# Designing a minibinder against RepB

The target is the bacterial replication protein RepB.

Target sequence: MPTTDPEKKKAKQARADAKRAGRTRNFATIVYPESAPADWMERLDQYHIAALVSPLHDKDKNPSGEPKKPHYHVMLMFESPADYESKVAPIFAEIGGVGRETVGTARGYARYLCHLDNPEKAQYSPSEVRCMGGADFHAITNLPTDDLKMLGEVFTFIQEQGIYSLAELLTVSQIHHPEWFSMIAMSRCYVVDKFIKSLAWEQETGYVRAADRQPAACDQDTGEVLPEK

Starting binder sequence: NEGGEKLMNLEEVEEDYQMSMKEMQSLIELVANPKLKEKFKKFKKNIKRKYKEFKKEAGTKSKKLQESLNQLIRQFLRYLQFVIANL

In silico complex, binder last:
């Protein structure tokens, strides 16, 4: 016999309502690529709503130990509260979303996209998270950005290969490192050019000060180079 | 260009400064450690102070001041490189 306890039904509805009220700007679903429209990511992107798409979860296991069907976790983040049934559910239906996942906080769910707080689960790379509509995964999760690590790779490459021209770096990046090219062209052009010019100046003058080789020889509070002996 | 630093006129220095400061601020915001973030903010403040000196004295001491400005930017980038290597 199905239960007809009205207090239990009312409590369940109140709990669902409280979760929705506290997180009414963030909504999540699961997309199975096996059954979703082939262009579901492009369809989602066309809404211009801040969204995060997880890496493909193709290594997850259910409690029985059997592989779960490969899937994506998708979160939408609205600028103001939105009604699920009238605004969000149609979007999820269009992209092939199945059901609605609870979002506690945007940060907590964003970290869940890669199982950052679940070491017992399969681990997925933050670099494979897709950001749409101006969403910023690294800002939400407080992770060090791939941009800082990538900038470090670029600086190292410039030094090791003796790159003295931004045009040369961009040419190499366009062919061999399209992610570097994108970062430099979109946001780091002046800083990278300054680094190249700084190294060229050091080569031309023929001297690397001990302070430049040993960061402790700089004033750690101001960055001013301490006088040589 | 040969890859060395050339003396820039006032308009070129201003554009280079404004764009460099914008990109440096963006990089500072990516630094999670608050103590390191404050050190980068001090670098940025020193660069801003030197730029104001350059702008005030343009045409009379611009080579020396421009070289000093470039040196502060080099130190910022070297420290950034050190911090990245130890992430």
């Amino acid at each position: 016999m199905p239960t007809t306890d009205p207090e239990k039904k009312k409590a369940k509805q109140a709990r669902a309502d409280a979760k929705r009220a506290g997180r009414t700007r963030n909504f999540a679903t699961i997309v199975y690529p096996e059954s979703a429209p082939a262009d579901w990511m492009e369809r989602l992107d066309q809404y211009h709503i801040a969204a995060l798409v997880s890496p493909l979860h193709d290594k997850d296991k259910n409690p029985s130990g059997e592989p779960k069907k490969p899937h994506y976790h998708v979160m939408l983040m609205f600028e103001s509260p939105a009604d699920y049934e009238s605004k969000v559910a149609p979007i999820f239906a269009e992209i092939g979303g199945v059901g609605r996942e609870t979002v506690g906080t945007a940060r907590g769910y964003a970290r869940y996209l890669c199982h950052l707080d679940n070491p017992e689960k399969a681990q997925y790379s933050p670099s494979e998270v897709r950001c749409m509509g101006g969403a910023d995964f690294h800002a939400i999760t407080n992770l060090p950005t791939d941009d800082l690590k990538m900038l470090g790779e670029v600086f190292t490459f410039i030094q090791e290969q003796g790159i003295y021209s931004l045009a040369e770096l961009l040419t190499v990046s366009q062919i061999h490192h399209p992610e570097w090219f994108s970062m430099i062209a979109m946001s780091r052009c002046y800083v990278v050019d300054k680094f190249i010019k700084s190294l060229a100046w050091e080569q031309e003058t023929g001297y690397v000060r001990a302070a430049d080789r040993q960061p402790a020889a700089c004033d750690q509070d101001t960055g001013e180079v301490l006088p040589e002996k | 260009n040969e890859g060395g630093e050339k003396l820039m006129n006032l308009e070129e220095v201003e554009e280079d400064y404004q764009m460099s400061m914008k990109e440096m601020q963006s990089l500072i915001e990516l630094v999670a450690n608050p103590k390191l973030k404050e050190k980068f903010k001090k670098f940025k403040k020193n660069i801003k102070r030197k730029y104001k000196e350059f702008k005030k004295e343009a045409g009379t001491k611009s080579k020396k001041l421009q070289e000093s400005l470039n040196q502060l930017i080099r130190q910022f980038l070297r420290y950034l490189q050190f911090v990245i290597a130890n992430l």

All structures here are computed, and every change in binding reflects a prediction of that variant's interface rather than a measurement.

## K42R/F82L

In the starting binder, K42 on helix 2 rests against target D221, while F82 on helix 3 makes no lasting contact. Does K42R/F82L improve predicted binding?

No, it is a regression, and the starting design remains the running best. R42 only grazes target D221 and T222, and L82 grazes Q220. The binder repositions, gaining salt bridges elsewhere but losing E5's contact with target W201 and E23's hydrogen bond to the Y190 backbone. Those losses may outweigh the gains, though neither substitution can be singled out.

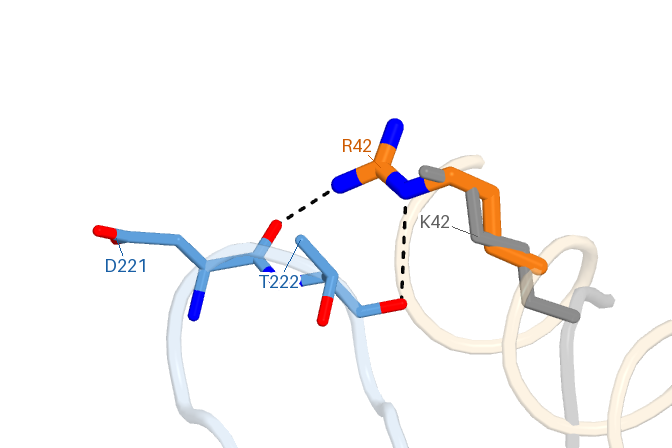
K42R beside target D221 and T222, with the old side chain gray, the new one orange and target residues blue. The close-ups each come from a single predicted structure, whose polar contacts are dashed; only those that persist from model to model count as bonds in the text.

## S20L/F82Y

Binder S20, on helix 1, brushes target Y190, V191 and K194, and F82 has no regular partner. Does S20L/F82Y raise predicted binding?

It does, and both substitutions are kept. In a shifted pose, L20 meets target V191, while Y82 lies along the D221–G223 loop and hydrogen-bonds to the D221 backbone. Leucine plausibly suits valine's nonpolar surface better than serine does, but this mutant cannot divide the credit.

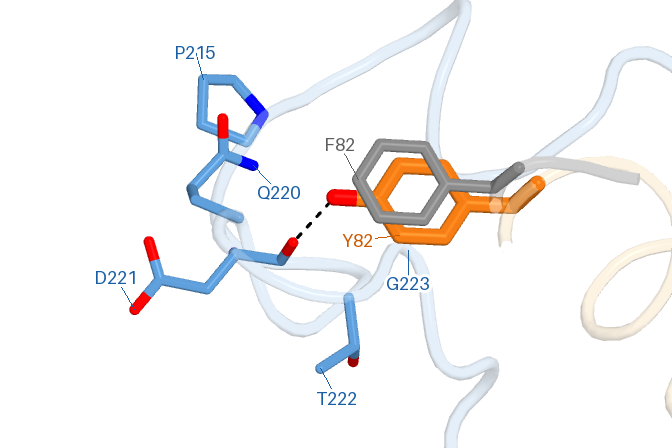
F82Y with target Q220, D221, T222 and G223.

## D16Y/L27Q

On binder helix 1, D16 forms a salt bridge with target K194, and L27 leans on R188 and V191. After D16Y/L27Q, is the binder expected to bind more or less avidly?

Far less avidly, it seems, so the running best stands. No reliable complex emerges, leaving no new contacts to read. Removing a charge pair and making a nonpolar contact polar could each be costly.

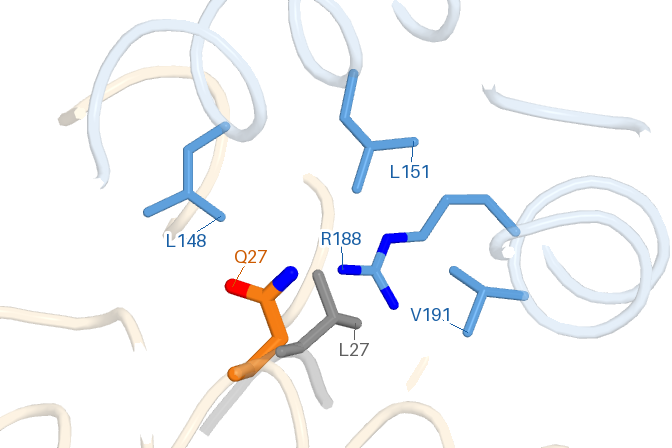
L27Q overlaid on the earlier pose, near target L148, L151, R188 and V191.

## L77I

Binder L77, on helix 3, sits against target K194 and F195. Is L77I a predicted improvement?

Yes, and it joins the running best. I77 has the same partners, while contact with target P144 passes from binder L30 to L87. Isoleucine branches closer to the backbone and may fit this surface more snugly, though the contacts alone do not explain the gain.

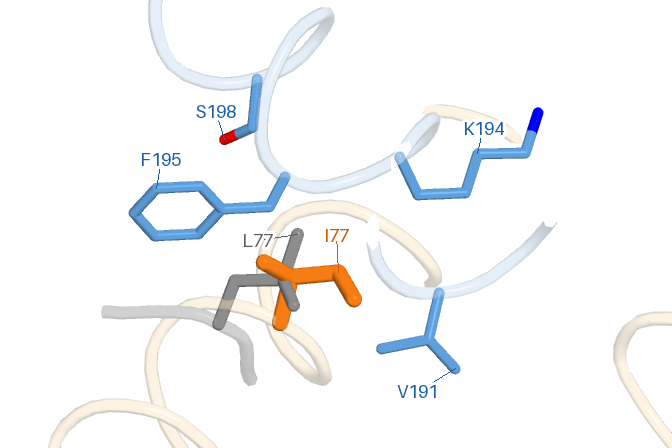
L77I among target V191, K194, F195 and S198.

## K42M

In the running best, K42 only skims target Q220. Does K42M strengthen the modelled binding?

It doesn't; binding is about flat, and lysine stays. M42 finds no consistent partner, and binder L30 loses touch with target L148. The lysine's charge apparently contributes little in this pose.

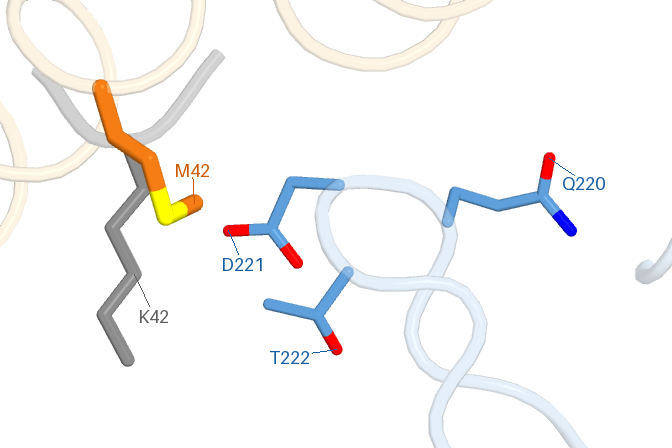
K42M near target Q220, D221 and T222.

## N33T

N33 lies in a binder loop, in faint contact with target N142. With N33T, is predicted binding more or less avid?

More avid, it appears, and the substitution is carried forward. T33 itself has no lasting contact, but the binder resettles: D16 hydrogen-bonds to target Y190 and L20 leans on it, while E23 gives up some contacts around S187–C189. The benefit is probably indirect, perhaps through the way the loop positions helix 1.

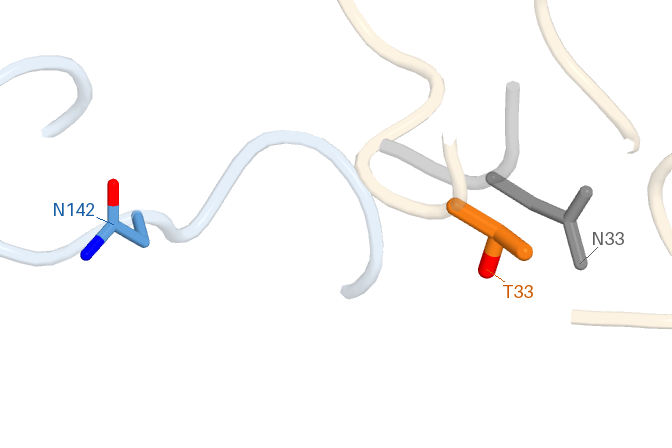
N33T and target N142.

## N1S

N1, the binder's first residue, does not engage the target. Does N1S represent an improvement in computed binding?

No; it is neither clearly better nor worse, and the running best is unchanged. S1 is just as uninvolved, as might be expected when one small polar residue replaces another at a free end.

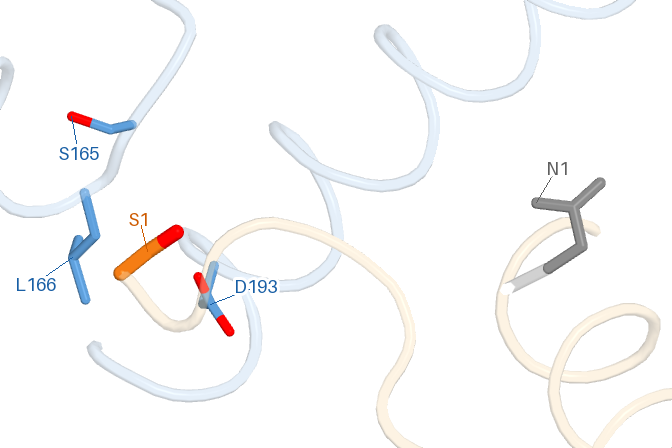
N1S, with the old binder overlaid on the new pose, and target S165, L166 and D193.

## I77L

Binder I77 rests on target K194 and F195, and I77L restores the original leucine. Does it raise predicted binding?

It doesn't; it lowers it, so isoleucine stays. L77 touches the same residues, but binder D16 and L20 lose contacts with target Y190 as E23 regains those around S187–C189. Isoleucine now leads in both backgrounds, suggesting that shape matters here, possibly by influencing how helix 1 sits.

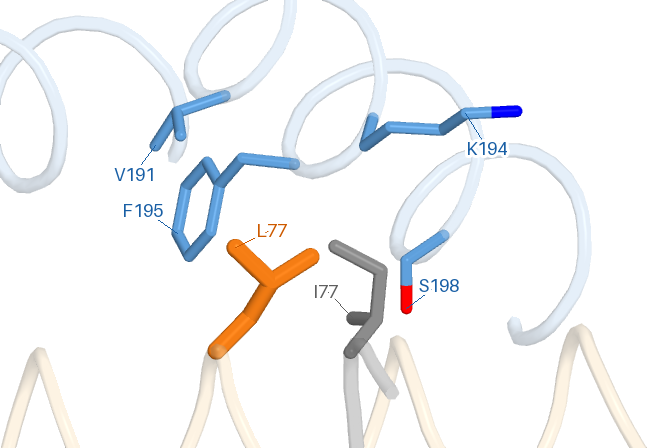
I77L with target V191, K194, F195 and S198.

## Y82L

Binder Y82 now lies against target Q220 and hydrogen-bonds to it. After Y82L, is binding expected to be more or less avid?

Apparently neither, and tyrosine is retained. L82 merely brushes Q220, and binder Y79 parts from target C218. The tyrosine's hydrogen bond therefore seems dispensable in this background, a reminder that a visible contact need not be an important one.

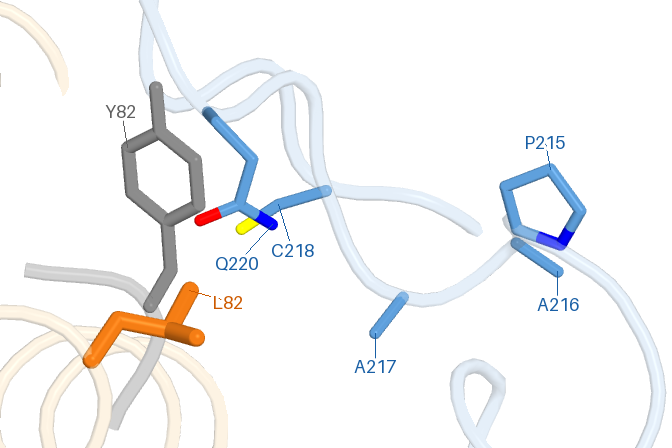
Y82L beside the target loop from P215 to C218, and Q220.

## L27A

On helix 1, binder L27 presses against target R188. Is L27A an improvement in predicted binding?

No, it is a large regression and is discarded. A27 hardly reaches R188, and the binder moves, losing D16's hydrogen bonds to target Y190 and E23's salt bridge with R188. Leucine's nonpolar bulk probably props helix 1 in place, which would also fit the result with D16Y/L27Q.

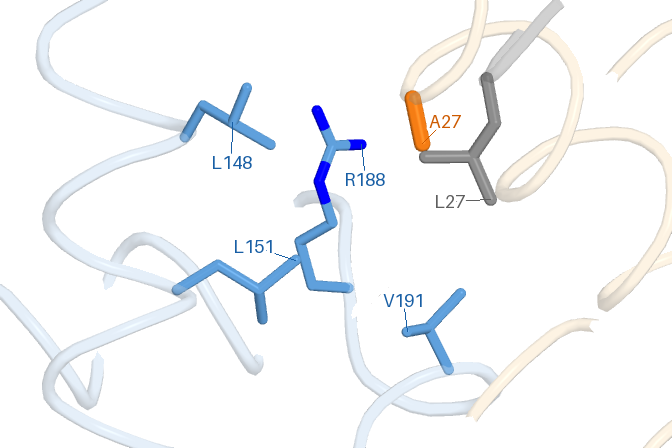
L27A facing target L148, L151, R188 and V191.

## E23Q/K39Q/R49L

Binder E23 forms a salt bridge with target R188 and touches Y190 and V191. On helix 2, K39 meets target Q220, while R49 has no stable partner. Does E23Q/K39Q/R49L raise modelled binding?

It does, and all three enter the running best. Q23 keeps the Y190 and V191 contacts and hydrogen-bonds to R188 and the S187 backbone. Q39 bonds to the Q220 backbone, L49 stays uninvolved, and binder N46 and I47 newly engage target G223–V225. Glutamine both donates and accepts hydrogen bonds, which may suit these sites, but no substitution is tested alone.

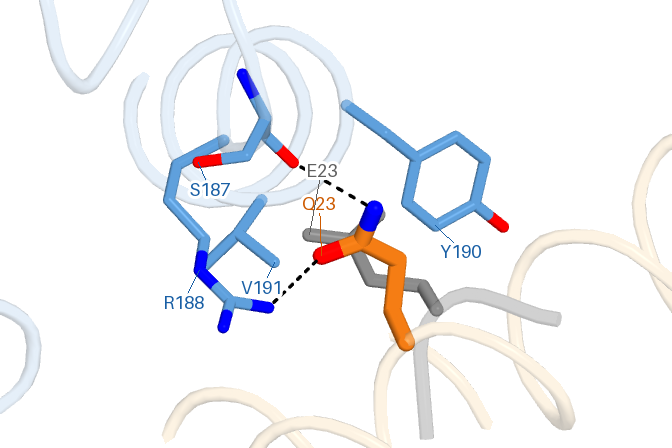
E23Q among target S187, R188, Y190 and V191.

## Q23V/R74N/R78Y

Binder Q23 hydrogen-bonds to target S187 and R188. On helix 3, R74 lies against target S198 and W201, R78 lies against Y207 and R209, and both form salt bridges with E228. After Q23V/R74N/R78Y, is predicted binding more or less avid?

Much less avid, it seems, and none is kept. V23 retains only target Y190. N74 hydrogen-bonds to S198, and Y78 to E202 and the S198 backbone, but the E228 salt bridges vanish and helix 2 loses contacts as the binder shifts. The new bonds presumably cannot repay so many losses.

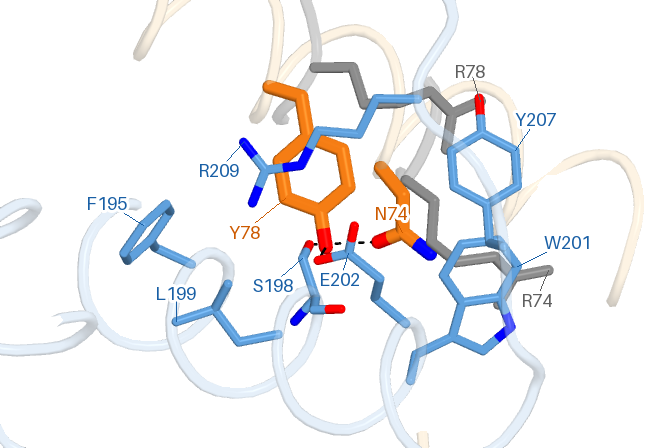
R78Y and R74N, with the old binder overlaid on the new pose, near target S198, W201, E202, Y207 and R209.

## S26W/F43Q/I84D

Binder S26 hydrogen-bonds to target R188, and F43 covers C218 and V225. I84, on helix 3, nestles among target L148, L151, G152 and F155. Does S26W/F43Q/I84D improve the computed binding?

No, it is a severe regression with no dependable docking, and the running best stands. Aspartate would bring a charge into a nonpolar patch, tryptophan may crowd R188, and glutamine removes an aromatic contact. Any of these could be responsible.

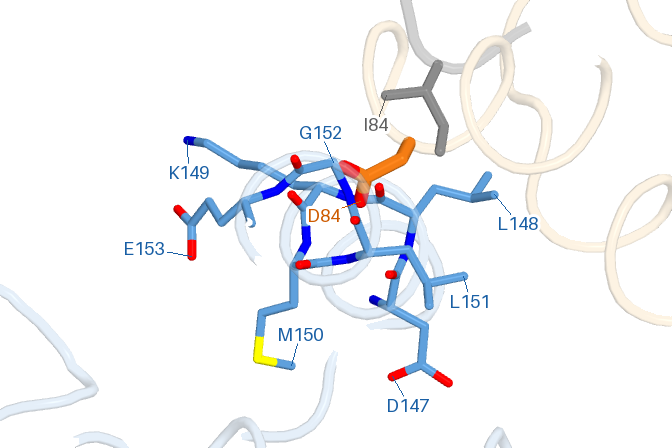
I84D overlaid on the earlier pose, beside target L148, L151 and G152.

## L20I/R78P/Y79I

Binder L20 touches target Y190, R78 pairs with E228 and leans on Y207 and R209, and Y79 meets C218. Does L20I/R78P/Y79I raise predicted binding?

It doesn't; it lowers it, and the mutant is set aside. In an altered pose, I20 still reaches Y190, but P78 keeps only R209 and I79 disengages. Proline removes the salt bridge and lacks the backbone NH that helices rely on, making it a plausible but unproven cause.

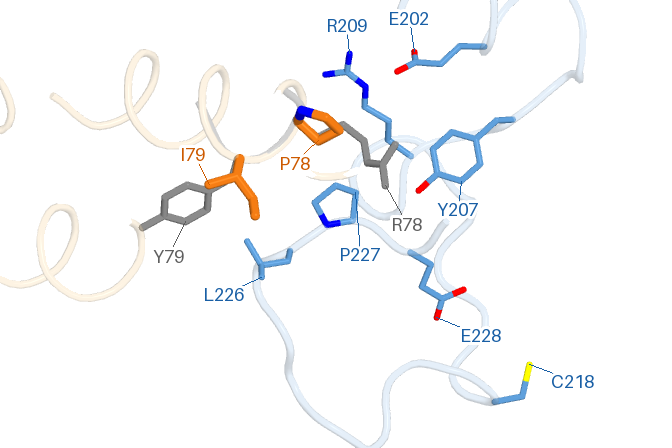
R78P and Y79I near target Y207, R209, C218 and E228.

## D16Y/S26Y/I73Y

Binder D16 hydrogen-bonds to target Y190 and pairs with K194, S26 bonds to R188, and I73 on helix 3 rests against K194. With D16Y/S26Y/I73Y, is the binder expected to bind more or less avidly?

Far less avidly, by all appearances, so nothing is carried forward. The binder cannot be placed with any certainty. Three large rings may overcrowd this face while erasing its polar pairings. Both mutants containing D16Y fare this way, as do both with an aromatic at 26, but always alongside other substitutions.

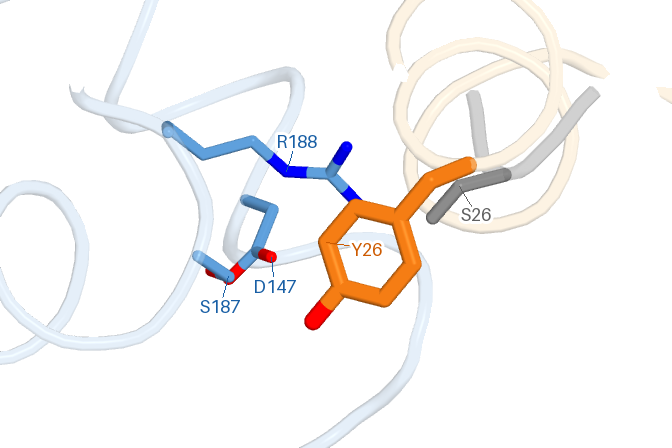
S26Y overlaid on the earlier pose, near target D147, S187 and R188.

## L27A/L30I/Q75R

Binder L27 contacts target R188, and L30, a turn along helix 1, touches D147 and L148. On helix 3, Q75 meets target V225 and hydrogen-bonds to the L226 backbone. Is L27A/L30I/Q75R a predicted improvement?

No, it is a regression, and the running best holds. A27 only skims target L148 and R188, I30 rests on P144 and L148, and R75 forms a salt bridge with E224 and touches P227. Binder F43 trades target C218 and V225 for E224. Since L27A is harmful alone, it is the likeliest cause.

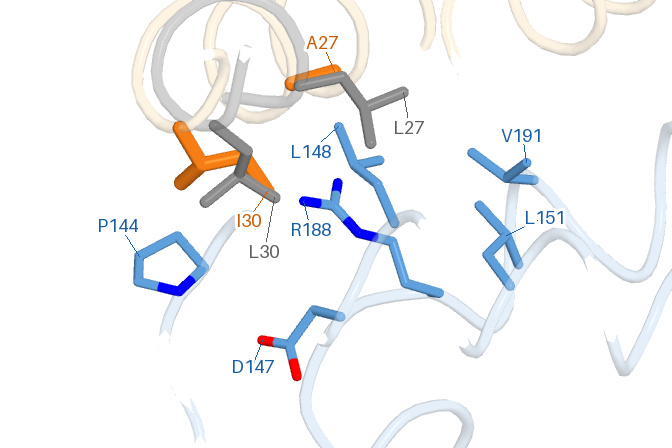
L30I and L27A with target P144, D147, L148 and R188.

## The overall best design

The best design carries S20L/N33T/L77I/F82Y together with E23Q/K39Q/R49L. It is predicted to bind far better than the starting design, with a confidently modelled interface.

Final binder sequence: NEGGEKLMNLEEVEEDYQMLMKQMQSLIELVATPKLKEQFKKFKKNIKLKYKEFKKEAGTKSKKLQESLNQLIRQFIRYLQYVIANL

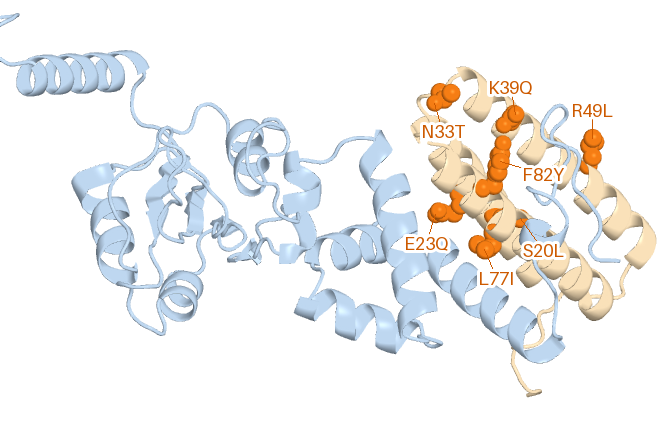
The final complex, with the target pale blue, the binder pale orange and side chains that differ from the start as orange spheres.

## What RepB wants from a binder

Along target S187–K194, the predictions favor a helix that mixes nonpolar and polar side chains. Leucine at binder position 27 has the most direct support. The best design also has leucine at 20, aspartate at 16 for target Y190 and K194, and glutamine at 23 and a small serine at 26 for R188, although these are tested only in combinations.

On binder helix 3, the predictions prefer isoleucine to leucine at 77, against target K194 and F195. Grouped substitutions also suggest keeping a nonpolar residue at 84 for the L148/L151/F155 patch and arginines at 74 and 78 for E228. Helix 2 meets the target's C218–V225 loop through F43, I47 and the hydrogen-bonding Q39 and N46. Threonine at binder 33 seems to help indirectly, while positions 1, 42 and 82 each tolerate a single substitution.

The predictions disfavor shrinking binder L27. Less certainly, they argue against aromatics at 16, 26 and 73, a charge at 84, proline at 78, and removing the arginines that pair with target E228.